Recognition of an Xre/MbcA/ParS-like antitoxin domain by an antibody Fv

The target was a protein from Pseudomonadota containing an antitoxin Xre/MbcA/ParS-like toxin-binding domain, and the sequence used may be only one domain of it.

Target sequence: MHDISPVTVQQMAETVFESGEIALKWLERPVNALGGYTPSELLRTTKGCRRVCQVLAKIEAGDFS

The site combined helices and loops. It offered hydrophobic side chains at F17, I22, W26 and I59, acidic ones at E18 and E60, and a C-terminal tail running from G62 to S65.

Starting Fv: VH: EVQLLESGGGLVQPGGSLRLSCAASGFTFSTHRMSWVRQAPGKGLELVSDILDADGVRATYYSDSVKDRFTISRDDSKNTLYLQMNSLRAEDTAVYYCTVQRYKAFDYWGQGTLVTVSS VL: DIQLTQSPSSLSASVGDRVTITCRASQSVIYGGTTYLHWYQQKPGKAPKLLIYRASNLKSGVPSRFSGSGSGTDFTLTISSLQPEDFATYYCQHGYLGTGTFGGGTKVEIK

Predicted structure:
């Protein structure tokens, strides 16, 4: 069992967006797949971190619909 | 079926410019990371550049060998990926492949377009 | 940067042989539960073709004699029974940025 931390989410976002600066911008923008929350708002819980990583994985898959 | 068709390659002198295009079909272009991968004659593969638009954020990557000389762009209304190549050098000689990514893998590849930089 | 080291750089094999190719990463390629390690086949004069994504997932249409395994930094591509059409160069690739995105390749030749 792996609990996903905010650090893990930040590392994944940096990989997805290929820049720490761009990843931080995405983390602070409302995201429709997260019900309009920002990714940063969800990093307070392990469940929130998992949801954000799932969105990042879908971005990587090209599967937004 | 996924199709990627590169164009714009050719012979150019050092210092010159070329613009490559890639016409894409058979998938949802706007939601995918698109990339240019090149292969010099007899050599391995090199990621040149990629581009992703997600949630109002555009992320671009350039290898150090092309940074500040090449510019990647995309037009989602035309399902077309571009590479503007300026200040070309002999070491830029390669076949340039258009690719569509999934999970940062190069899922589908075009047939490539040859760029030759020679005096 | 993450460096990928493939071994061997080349090998000779006969049809029917079991072939194993390794790829070692200088640091982990697993982030957020996603493995960013992939395998490609390239025949002379042709574009590369994705075989295996995320270490072990076979792309649709790729024969089941191909398999991938490994975790963290050590990865293996296996061809269980080599066929004539499998003589090619094989590349591993990581999705993390920087020098060494692709391994150096492994050329599989007919014995």
């Amino acid at each position: 069992m792996h609990d996903i931390s905010p650090v893990t989410v930040q590392q994944m976002a940096e990989t997805v967006f290929e820049s720490g600066e761009i990843a931080l911008k995405w983390l602070e923008r409302p995201v429709n797949a997260l019900g309009g929350y920002t990714p940063s708002e969800l990093l307070r819980t392990t469940k929130g971190c998992r949801r954000v990583c799932q969105v990042l994985a879908k971005i990587e898959a090209g599967d937004f619909s | 079926e996924v199709q990627l068709l590169e164009s714009g390659g050719g012979l150019v002198q050092p210092g010159g410019s070329l613009r490559l295009s890639c016409a894409a079909s058979g998938f949802t272009f706007s939601t995918h990371r698109m990339s240019w991968v090149r292969q010099a004659p007899g050599k391995g593969l090199e990621l040149v550049s990629d581009i992703l638009d997600a949630d109002g954020v555009r992320a671009t990557y350039y290898s150090d060998s092309v940074k500040d000389r090449f510019t990647i762009s995309r037009d989602d209304s035309k399902n077309t990926l571009y590479l503007q190549m300026n200040s070309l050098r002999a070491e830029d000689t390669a076949v340039y492949y258009c690719t569509v990514q999934r999970y940062k893998a190069f899922d589908y590849w075009g047939q490539g377009t040859l760029v030759t930089v020679s005096s | 940067d993450i460096q990928l080291t493939q071994s061997p750089s080349s090998l000779s094999a006969s049809v029917g042989d079991r072939v194993t190719i390794t790829c070692r990463a200088s640091q982990s390629v697993i982030y957020g539960g996603t493995t960013y390690l992939h395998w490609y086949q390239q025949k002379p004069g042709k574009a590369p073709k994705l075989l295996i994504y995320r270490a072990s997932n076979l792309k649709s249409g790729v024969p089941s004699r191909f398999s991938g395994s490994g975790s963290g930094t050590d990865f293996t591509l296996t061809i269980s029974s080599l066929q004539p059409e499998d003589f090619a160069t094989y590349y591993c690739q990581h999705g993390y940025l920087g020098t060494g995105t692709f391994g150096g390749g492994t050329k599989v030749e007919i014995k």

Residues are numbered sequentially along each chain, not by an antibody scheme. At the outset, the first heavy-chain binding loop lay against the target's tail and the second covered its hydrophobic patch. The third, together with the light chain, met target T15, E18 and E60. Every structure and every effect on binding described here was computed, not measured, and reflects a prediction of how good the interface would be.

1. Heavy-chain H32->N gave a predicted gain in binding over the starting design. Histidine had rested against target G62. Asparagine kept that contact, reached F64 and hydrogen-bonded to the backbone of D63. Although heavy-chain T31 loosened its hold on the tail, heavy-chain V2 and F27 now met target F64, and heavy-chain T28 paired its backbone with that of D63. The small amide probably let the tail settle more closely. This mutant became the running best.

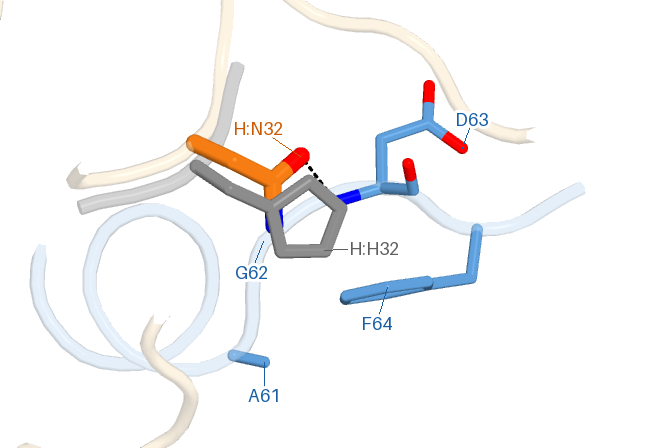
Heavy-chain H32->N is shown with the old side chain in gray, the new one in orange, and target A61, G62, D63 and F64 in blue. Dashes in these pictures mark polar contacts in a single prediction; the discussion ignores those that don't recur across predictions.

2. Heavy-chain Y108->D + light-chain Y36->W + light-chain G98->M was predicted to weaken binding greatly. In the running best, heavy-chain Y108 lay against target F64, while light-chain Y36 contacted T15 and hydrogen-bonded to E60. Light-chain G98 only grazed E18. The mutant could not be placed reliably, so its contacts were unknown. Losing either tyrosine might have mattered, but no edit was tested alone.

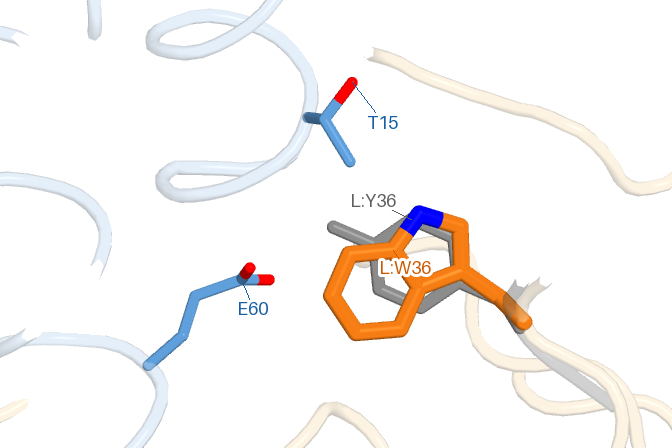
Light-chain Y36->W is shown near target T15 and E60, with the mutant laid onto the earlier design's pose.

3. With heavy-chain G56->Y, predicted affinity fell. Glycine had scarcely reached target R29, whereas tyrosine lay against both R29 and P30. The light chain gained backbone hydrogen bonds to target E18, but heavy-chain A54 left I59, and heavy-chain D55 lost its packing with W26 and its backbone bond to R29. The ring apparently made its contacts at the expense of its neighbours' fit.

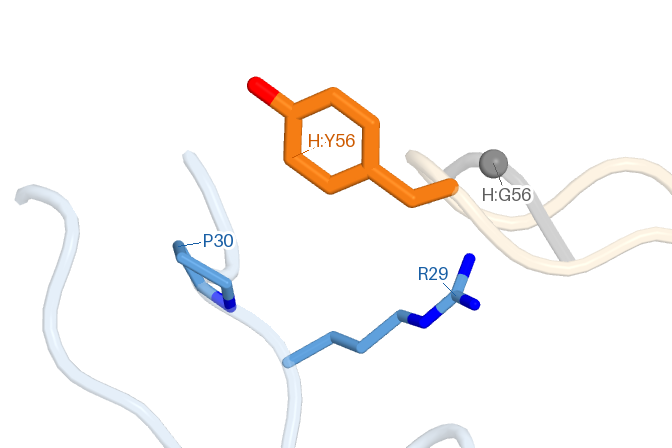
Heavy-chain G56->Y is shown beside target R29 and P30.

4. Heavy-chain D55->N + Y103->L + K104->R brought a large predicted loss. Asparagine retained the hydrogen bond to target W26 but not the packing, and leucine kept the backbone bond to E60 while covering that residue less. Arginine preserved lysine's salt bridge to target E18 and added one to E60, as did heavy-chain R33. Elsewhere, light-chain Y36 lost packing with T15 and E60, and heavy-chain T28 lost its backbone pairing with D63. The extra charge pairs evidently did not compensate.

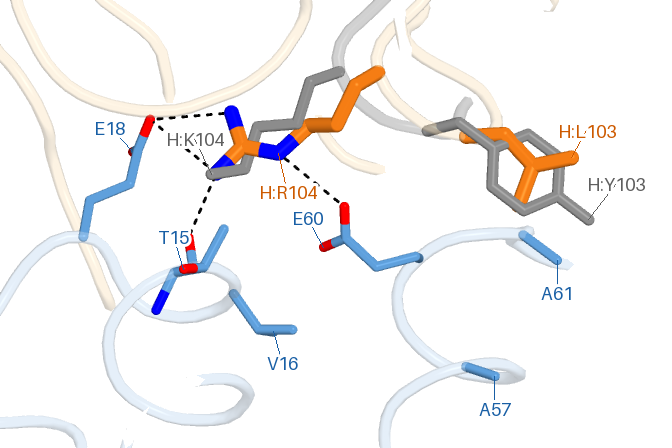
Heavy-chain K104->R and Y103->L are shown among target T15, V16, E18, A57, E60 and A61.

5. Heavy-chain L52->F + A59->M was predicted to destabilize the complex severely. Leucine had fitted against target F17 and I59, and alanine against F17 and I22. No dependable pose emerged for the mutant. Both replacements were hydrophobic but larger, which suggested that one or both overfilled a snug patch.

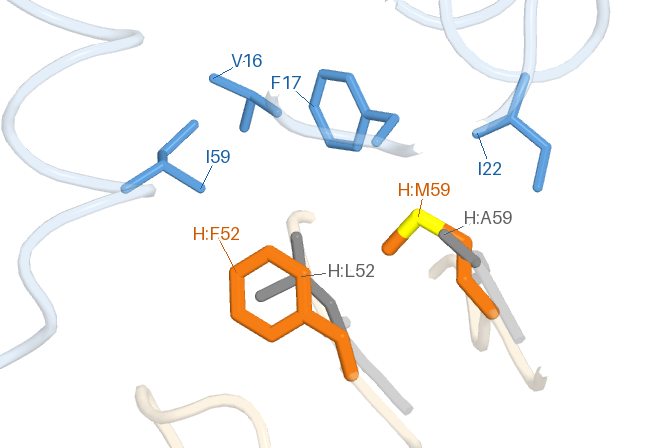
Heavy-chain L52->F and A59->M are shown with target V16, F17, I22 and I59.

6. For heavy-chain R102->V + heavy-chain K104->M + light-chain Y36->L, predicted affinity fell steeply. The original side chains had hydrogen-bonded to the target's A61 backbone, T15 backbone and E60, respectively, and the lysine had also paired with E18. The mutant's binding mode was left uncertain. Nonpolar side chains cannot replace such bonds, a plausible cause of the loss on this acidic surface.

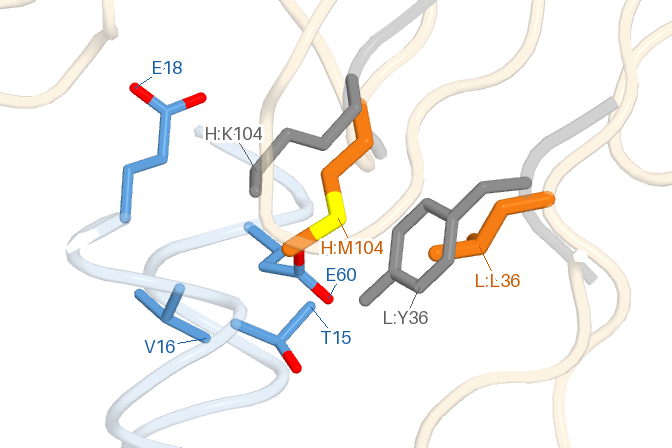
Heavy-chain K104->M and light-chain Y36->L are shown near target T15, V16, E18 and E60, with the mutant laid onto the earlier design's pose.

7. Heavy-chain N32->Y + A54->I was predicted to diminish binding. Isoleucine touched target F17 and I59 just as alanine had. Tyrosine, however, bonded to the backbone of target G62 instead of D63 and did not contact F64. Heavy-chain T28 also lost its backbone pairing and packing with D63, and heavy-chain V100 left F64. These changes pointed to a displaced tail, though a cost from isoleucine could not be excluded.

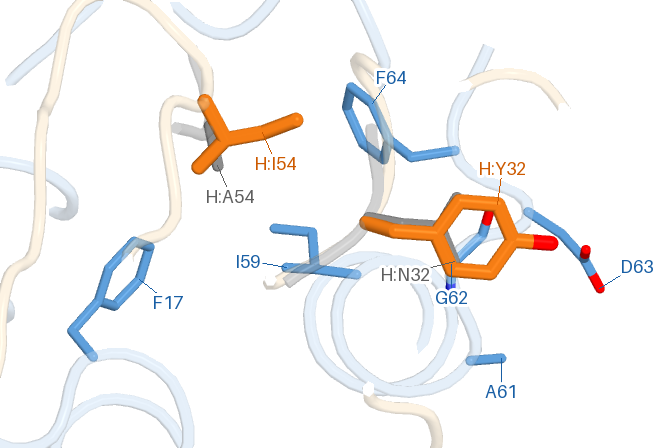
Heavy-chain N32->Y and A54->I are shown with target F17, I59 and A61 through F64.

8. Heavy-chain R33->S produced a predicted loss. Arginine had hydrogen-bonded to the backbone of target V16 and formed a salt bridge with E18, whereas serine made no lasting contact. Heavy-chain D50 now pressed against target E18, bringing like charges together, and contacts with the tail and hydrophobic patch were reshuffled. Arginine probably supplied both reach and a positive charge between the acids.

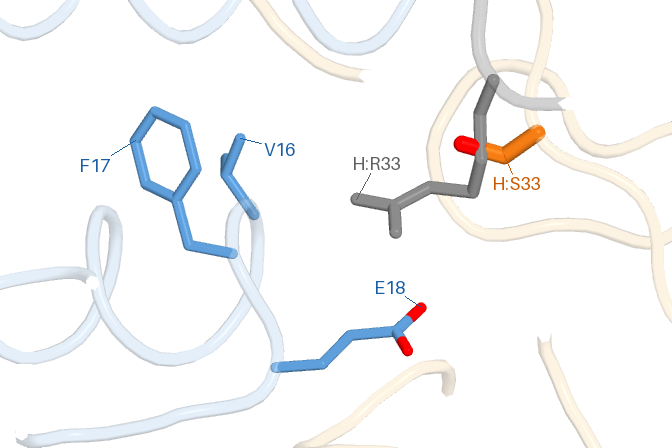
Heavy-chain R33->S is shown beside target V16, F17 and E18.

9. Heavy-chain T28->N + light-chain Y96->Q was predicted to strengthen binding. Asparagine engaged target D63 as threonine had, through backbone pairing, further hydrogen bonding and packing. Light-chain Y96 had no persistent partner in the running best, and glutamine merely brushed target E18. The contacts did not explain the gain. Both edits joined heavy-chain N32 in the running best.

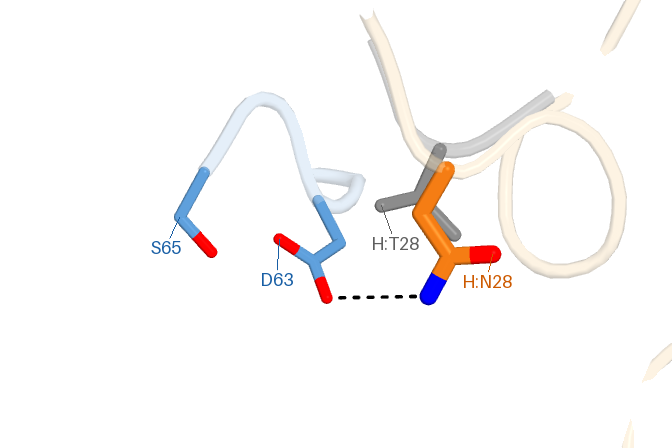
Heavy-chain T28->N is shown with target D63 and S65.

10. With light-chain G95->R + L97->K + G100->S, predicted affinity rose. Arginine formed a salt bridge with target E18, which glycine had hardly reached. Lysine exchanged leucine's packing against E18 for a hydrogen bond from its own backbone, while position 100 stayed out of contact. Light-chain Q96 also bonded to the backbone of target T15, although heavy-chain N32 and K104 lost packing with F64 and T15, respectively. A better polar match around E18 was the likely benefit, but no single edit could be credited. All three entered the running best.

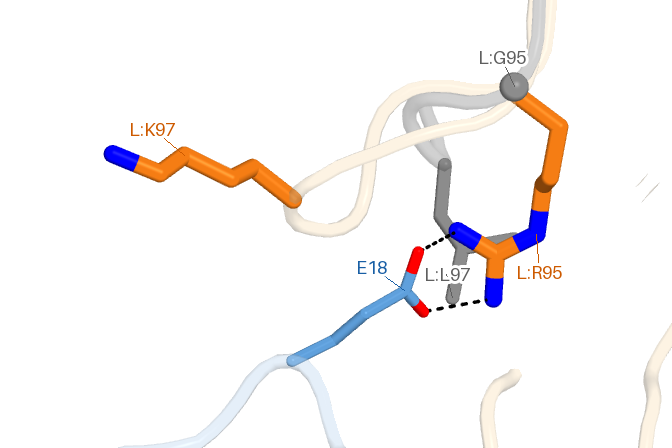
Light-chain L97->K and G95->R are shown around target E18, with the old binder laid onto the new pose.

11. Heavy-chain N32->E + light-chain G98->R was predicted to diminish binding sharply. Asparagine had contacted target G62 and bonded to the D63 backbone, and glycine had sat at the fringe of E18. The mutant had no trustworthy pose. Glutamate may have been repelled by the acidic tail, or arginine may not have fitted in glycine's place.

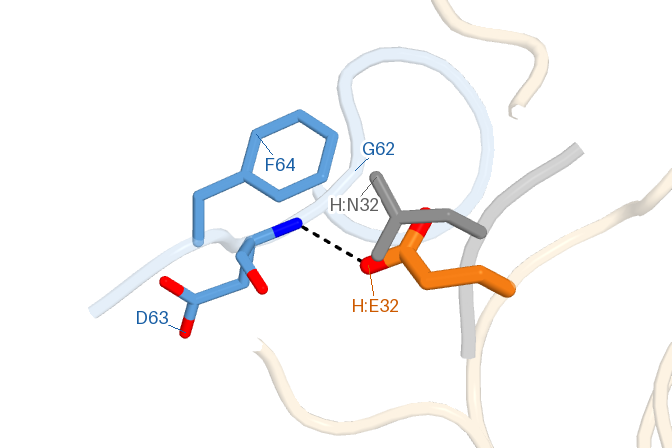
Heavy-chain N32->E is shown near target G62, D63 and F64.

12. Heavy-chain K104->H was predicted to weaken binding. Histidine kept the bond to the backbone of target T15, added contact with V16 and hydrogen-bonded to E18 and E60. The salt bridge with E18 disappeared, however, as did the bond from light-chain Q96 to T15. Histidine is mostly uncharged at neutral pH, and its hydrogen bonds seemed a poor substitute for lysine's charge.

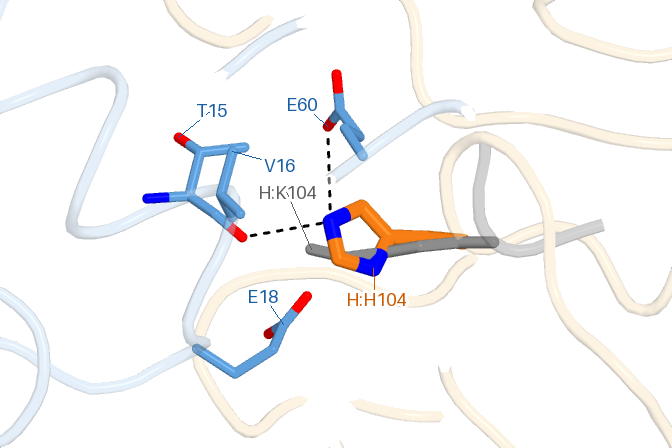
Heavy-chain K104->H is shown among target T15, V16, E18 and E60.

13. Light-chain Y31->K led to a large predicted loss. Tyrosine had only skimmed target T15, and lysine made fuller contact, so the local contacts did not account for the result. Across the interface, heavy-chain L52 left target I59 and heavy-chain A54 left F17 and I59, with heavy-chain D55 moving against both. The tyrosine may have helped indirectly to set the binding orientation.

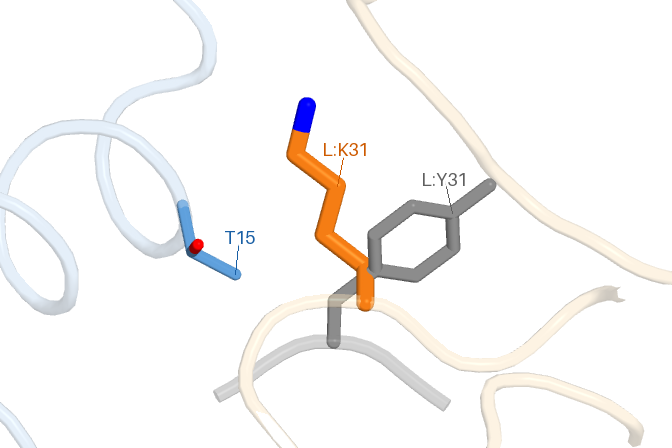
Light-chain Y31->K is shown beside target T15.

14. Heavy-chain N32->Y + heavy-chain K104->R + light-chain Q96->W was predicted to destabilize the complex. Tyrosine and tryptophan still touched the target but gave up the hydrogen bonds to its D63 and T15 backbones, respectively. Heavy-chain F27 and N28 also lost contacts with the tail. New salt bridges linked heavy-chain R104 and R33 to target E60, and light-chain K97 to E14. As in mutant 4, added charge pairing appeared not to offset a looser tail.

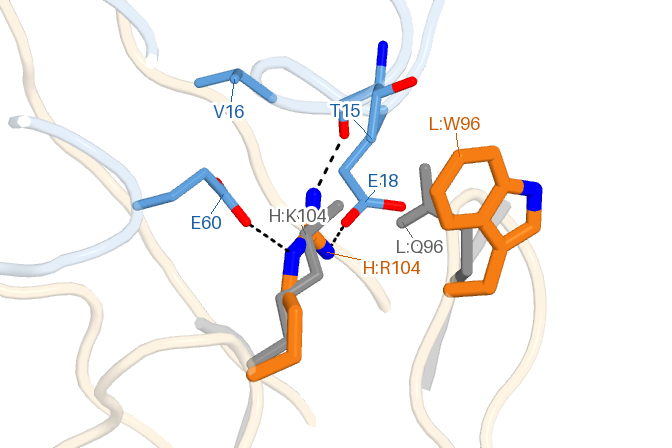
Heavy-chain K104->R and light-chain Q96->W are shown with target T15, V16, E18 and E60.

15. With heavy-chain T31->N + heavy-chain D55->E + light-chain G98->H, predicted affinity fell. Asparagine gained a hydrogen bond to target D63, and histidine remained as marginal to E18 as glycine had been. Glutamate retained aspartate's contacts with target R29 and V31 but lost both the hydrogen bond and the packing with W26. Heavy-chain A54 left I59, and light-chain bonds to T15 and E18 vanished. The longer acid may have been a poor fit, though its effect was not isolated.

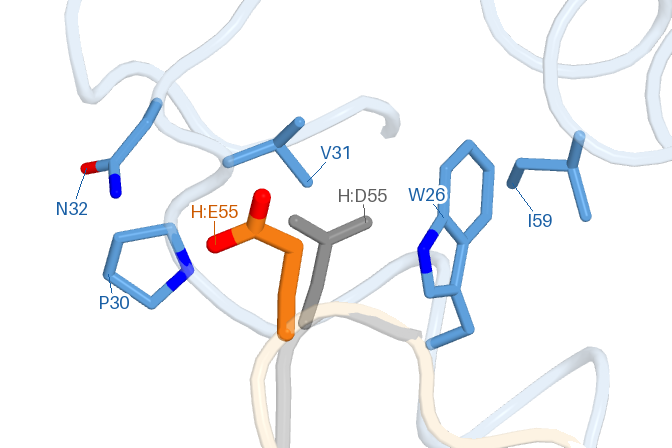
Heavy-chain D55->E is shown with target W26, P30, V31, N32 and I59.

16. Heavy-chain V57->P was predicted to weaken binding drastically. Valine had nestled among target I22, K25, W26 and R29, whereas proline made only glancing contact with K25 and R29. Heavy-chain L52 came away from F17 and I59, and heavy-chain A54 from I59, despite new contacts elsewhere. Proline restricts the backbone and lacks an amide hydrogen, so it probably distorted the loop as well as removing valine's packing.

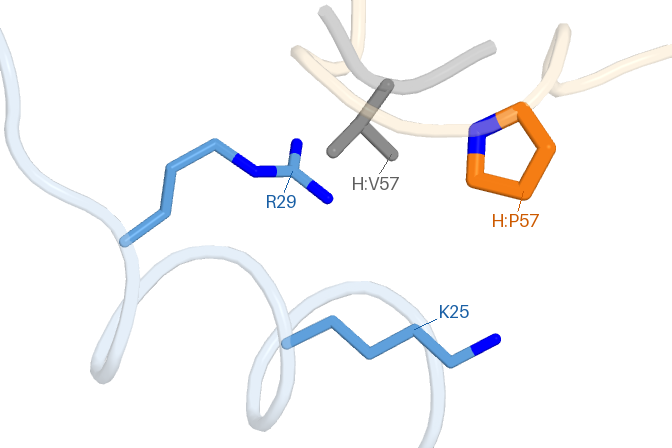
Heavy-chain V57->P is shown near target K25 and R29, with the old binder laid onto the new pose.

17. Heavy-chain F27->T + N28->L gave a predicted loss. Phenylalanine had lain against target F64 and asparagine had hydrogen-bonded to D63, but neither replacement held on to the target. Heavy-chain N32 switched its bond from the D63 backbone to that of G62, and heavy-chain L52 and A54 left I59. Removing the aromatic partner, the polar partner or both probably let the tail slip.

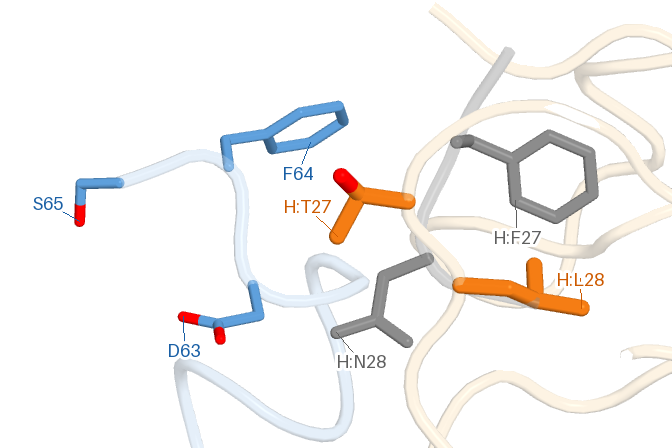
Heavy-chain N28->L and F27->T are shown with target D63, F64 and S65.

The best design overall was mutant 10, carrying heavy-chain T28->N + H32->N and light-chain G95->R + Y96->Q + L97->K + G100->S. Its interface was modelled with confidence, and its predicted gain over the starting Fv was large.

Final Fv: VH: EVQLLESGGGLVQPGGSLRLSCAASGFNFSTNRMSWVRQAPGKGLELVSDILDADGVRATYYSDSVKDRFTISRDDSKNTLYLQMNSLRAEDTAVYYCTVQRYKAFDYWGQGTLVTVSS VL: DIQLTQSPSSLSASVGDRVTITCRASQSVIYGGTTYLHWYQQKPGKAPKLLIYRASNLKSGVPSRFSGSGSGTDFTLTISSLQPEDFATYYCQHRQKGTSTFGGGTKVEIK

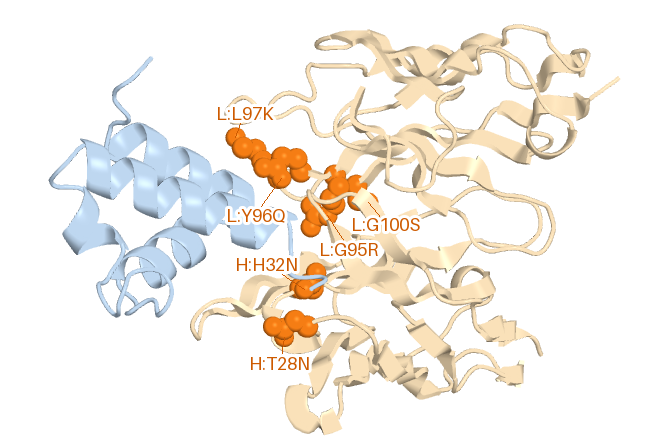
The whole final complex is shown with the target in pale blue, the binder in pale orange and the side chains that differ from the start as orange spheres.

At the target's tail, the predictions favored small polar side chains next to a nonpolar seat for F64. Heavy-chain N28 and N32 hydrogen-bonded to D63, while heavy-chain F27, V100, R102 and Y108 surrounded F64. Asparagine at position 32 was the only gain traced to a single edit, and every mutant with tyrosine or glutamate there fared worse, always in company with other edits.

Around target T15, V16, E18 and E60, they favored positive charge and well-placed hydrogen bond donors. Single edits supported arginine at heavy-chain 33 and lysine at heavy-chain 104. Light-chain Y36, R95, Q96 and K97 and the backbone of heavy-chain Y103 completed the network. Light-chain Y31 was worth keeping despite its slight contact.

Over target F17, I22, W26 and I59, they favored the compact aliphatic side chains of heavy-chain L52, A54, V57 and A59, with glycine at heavy-chain 56 and aspartate at heavy-chain 55 bonding to W26. The predictions argued against added bulk or proline in this loop, against removing the positive charges near E18, and against accepting new salt bridges at the price of the backbone bonds that held the tail.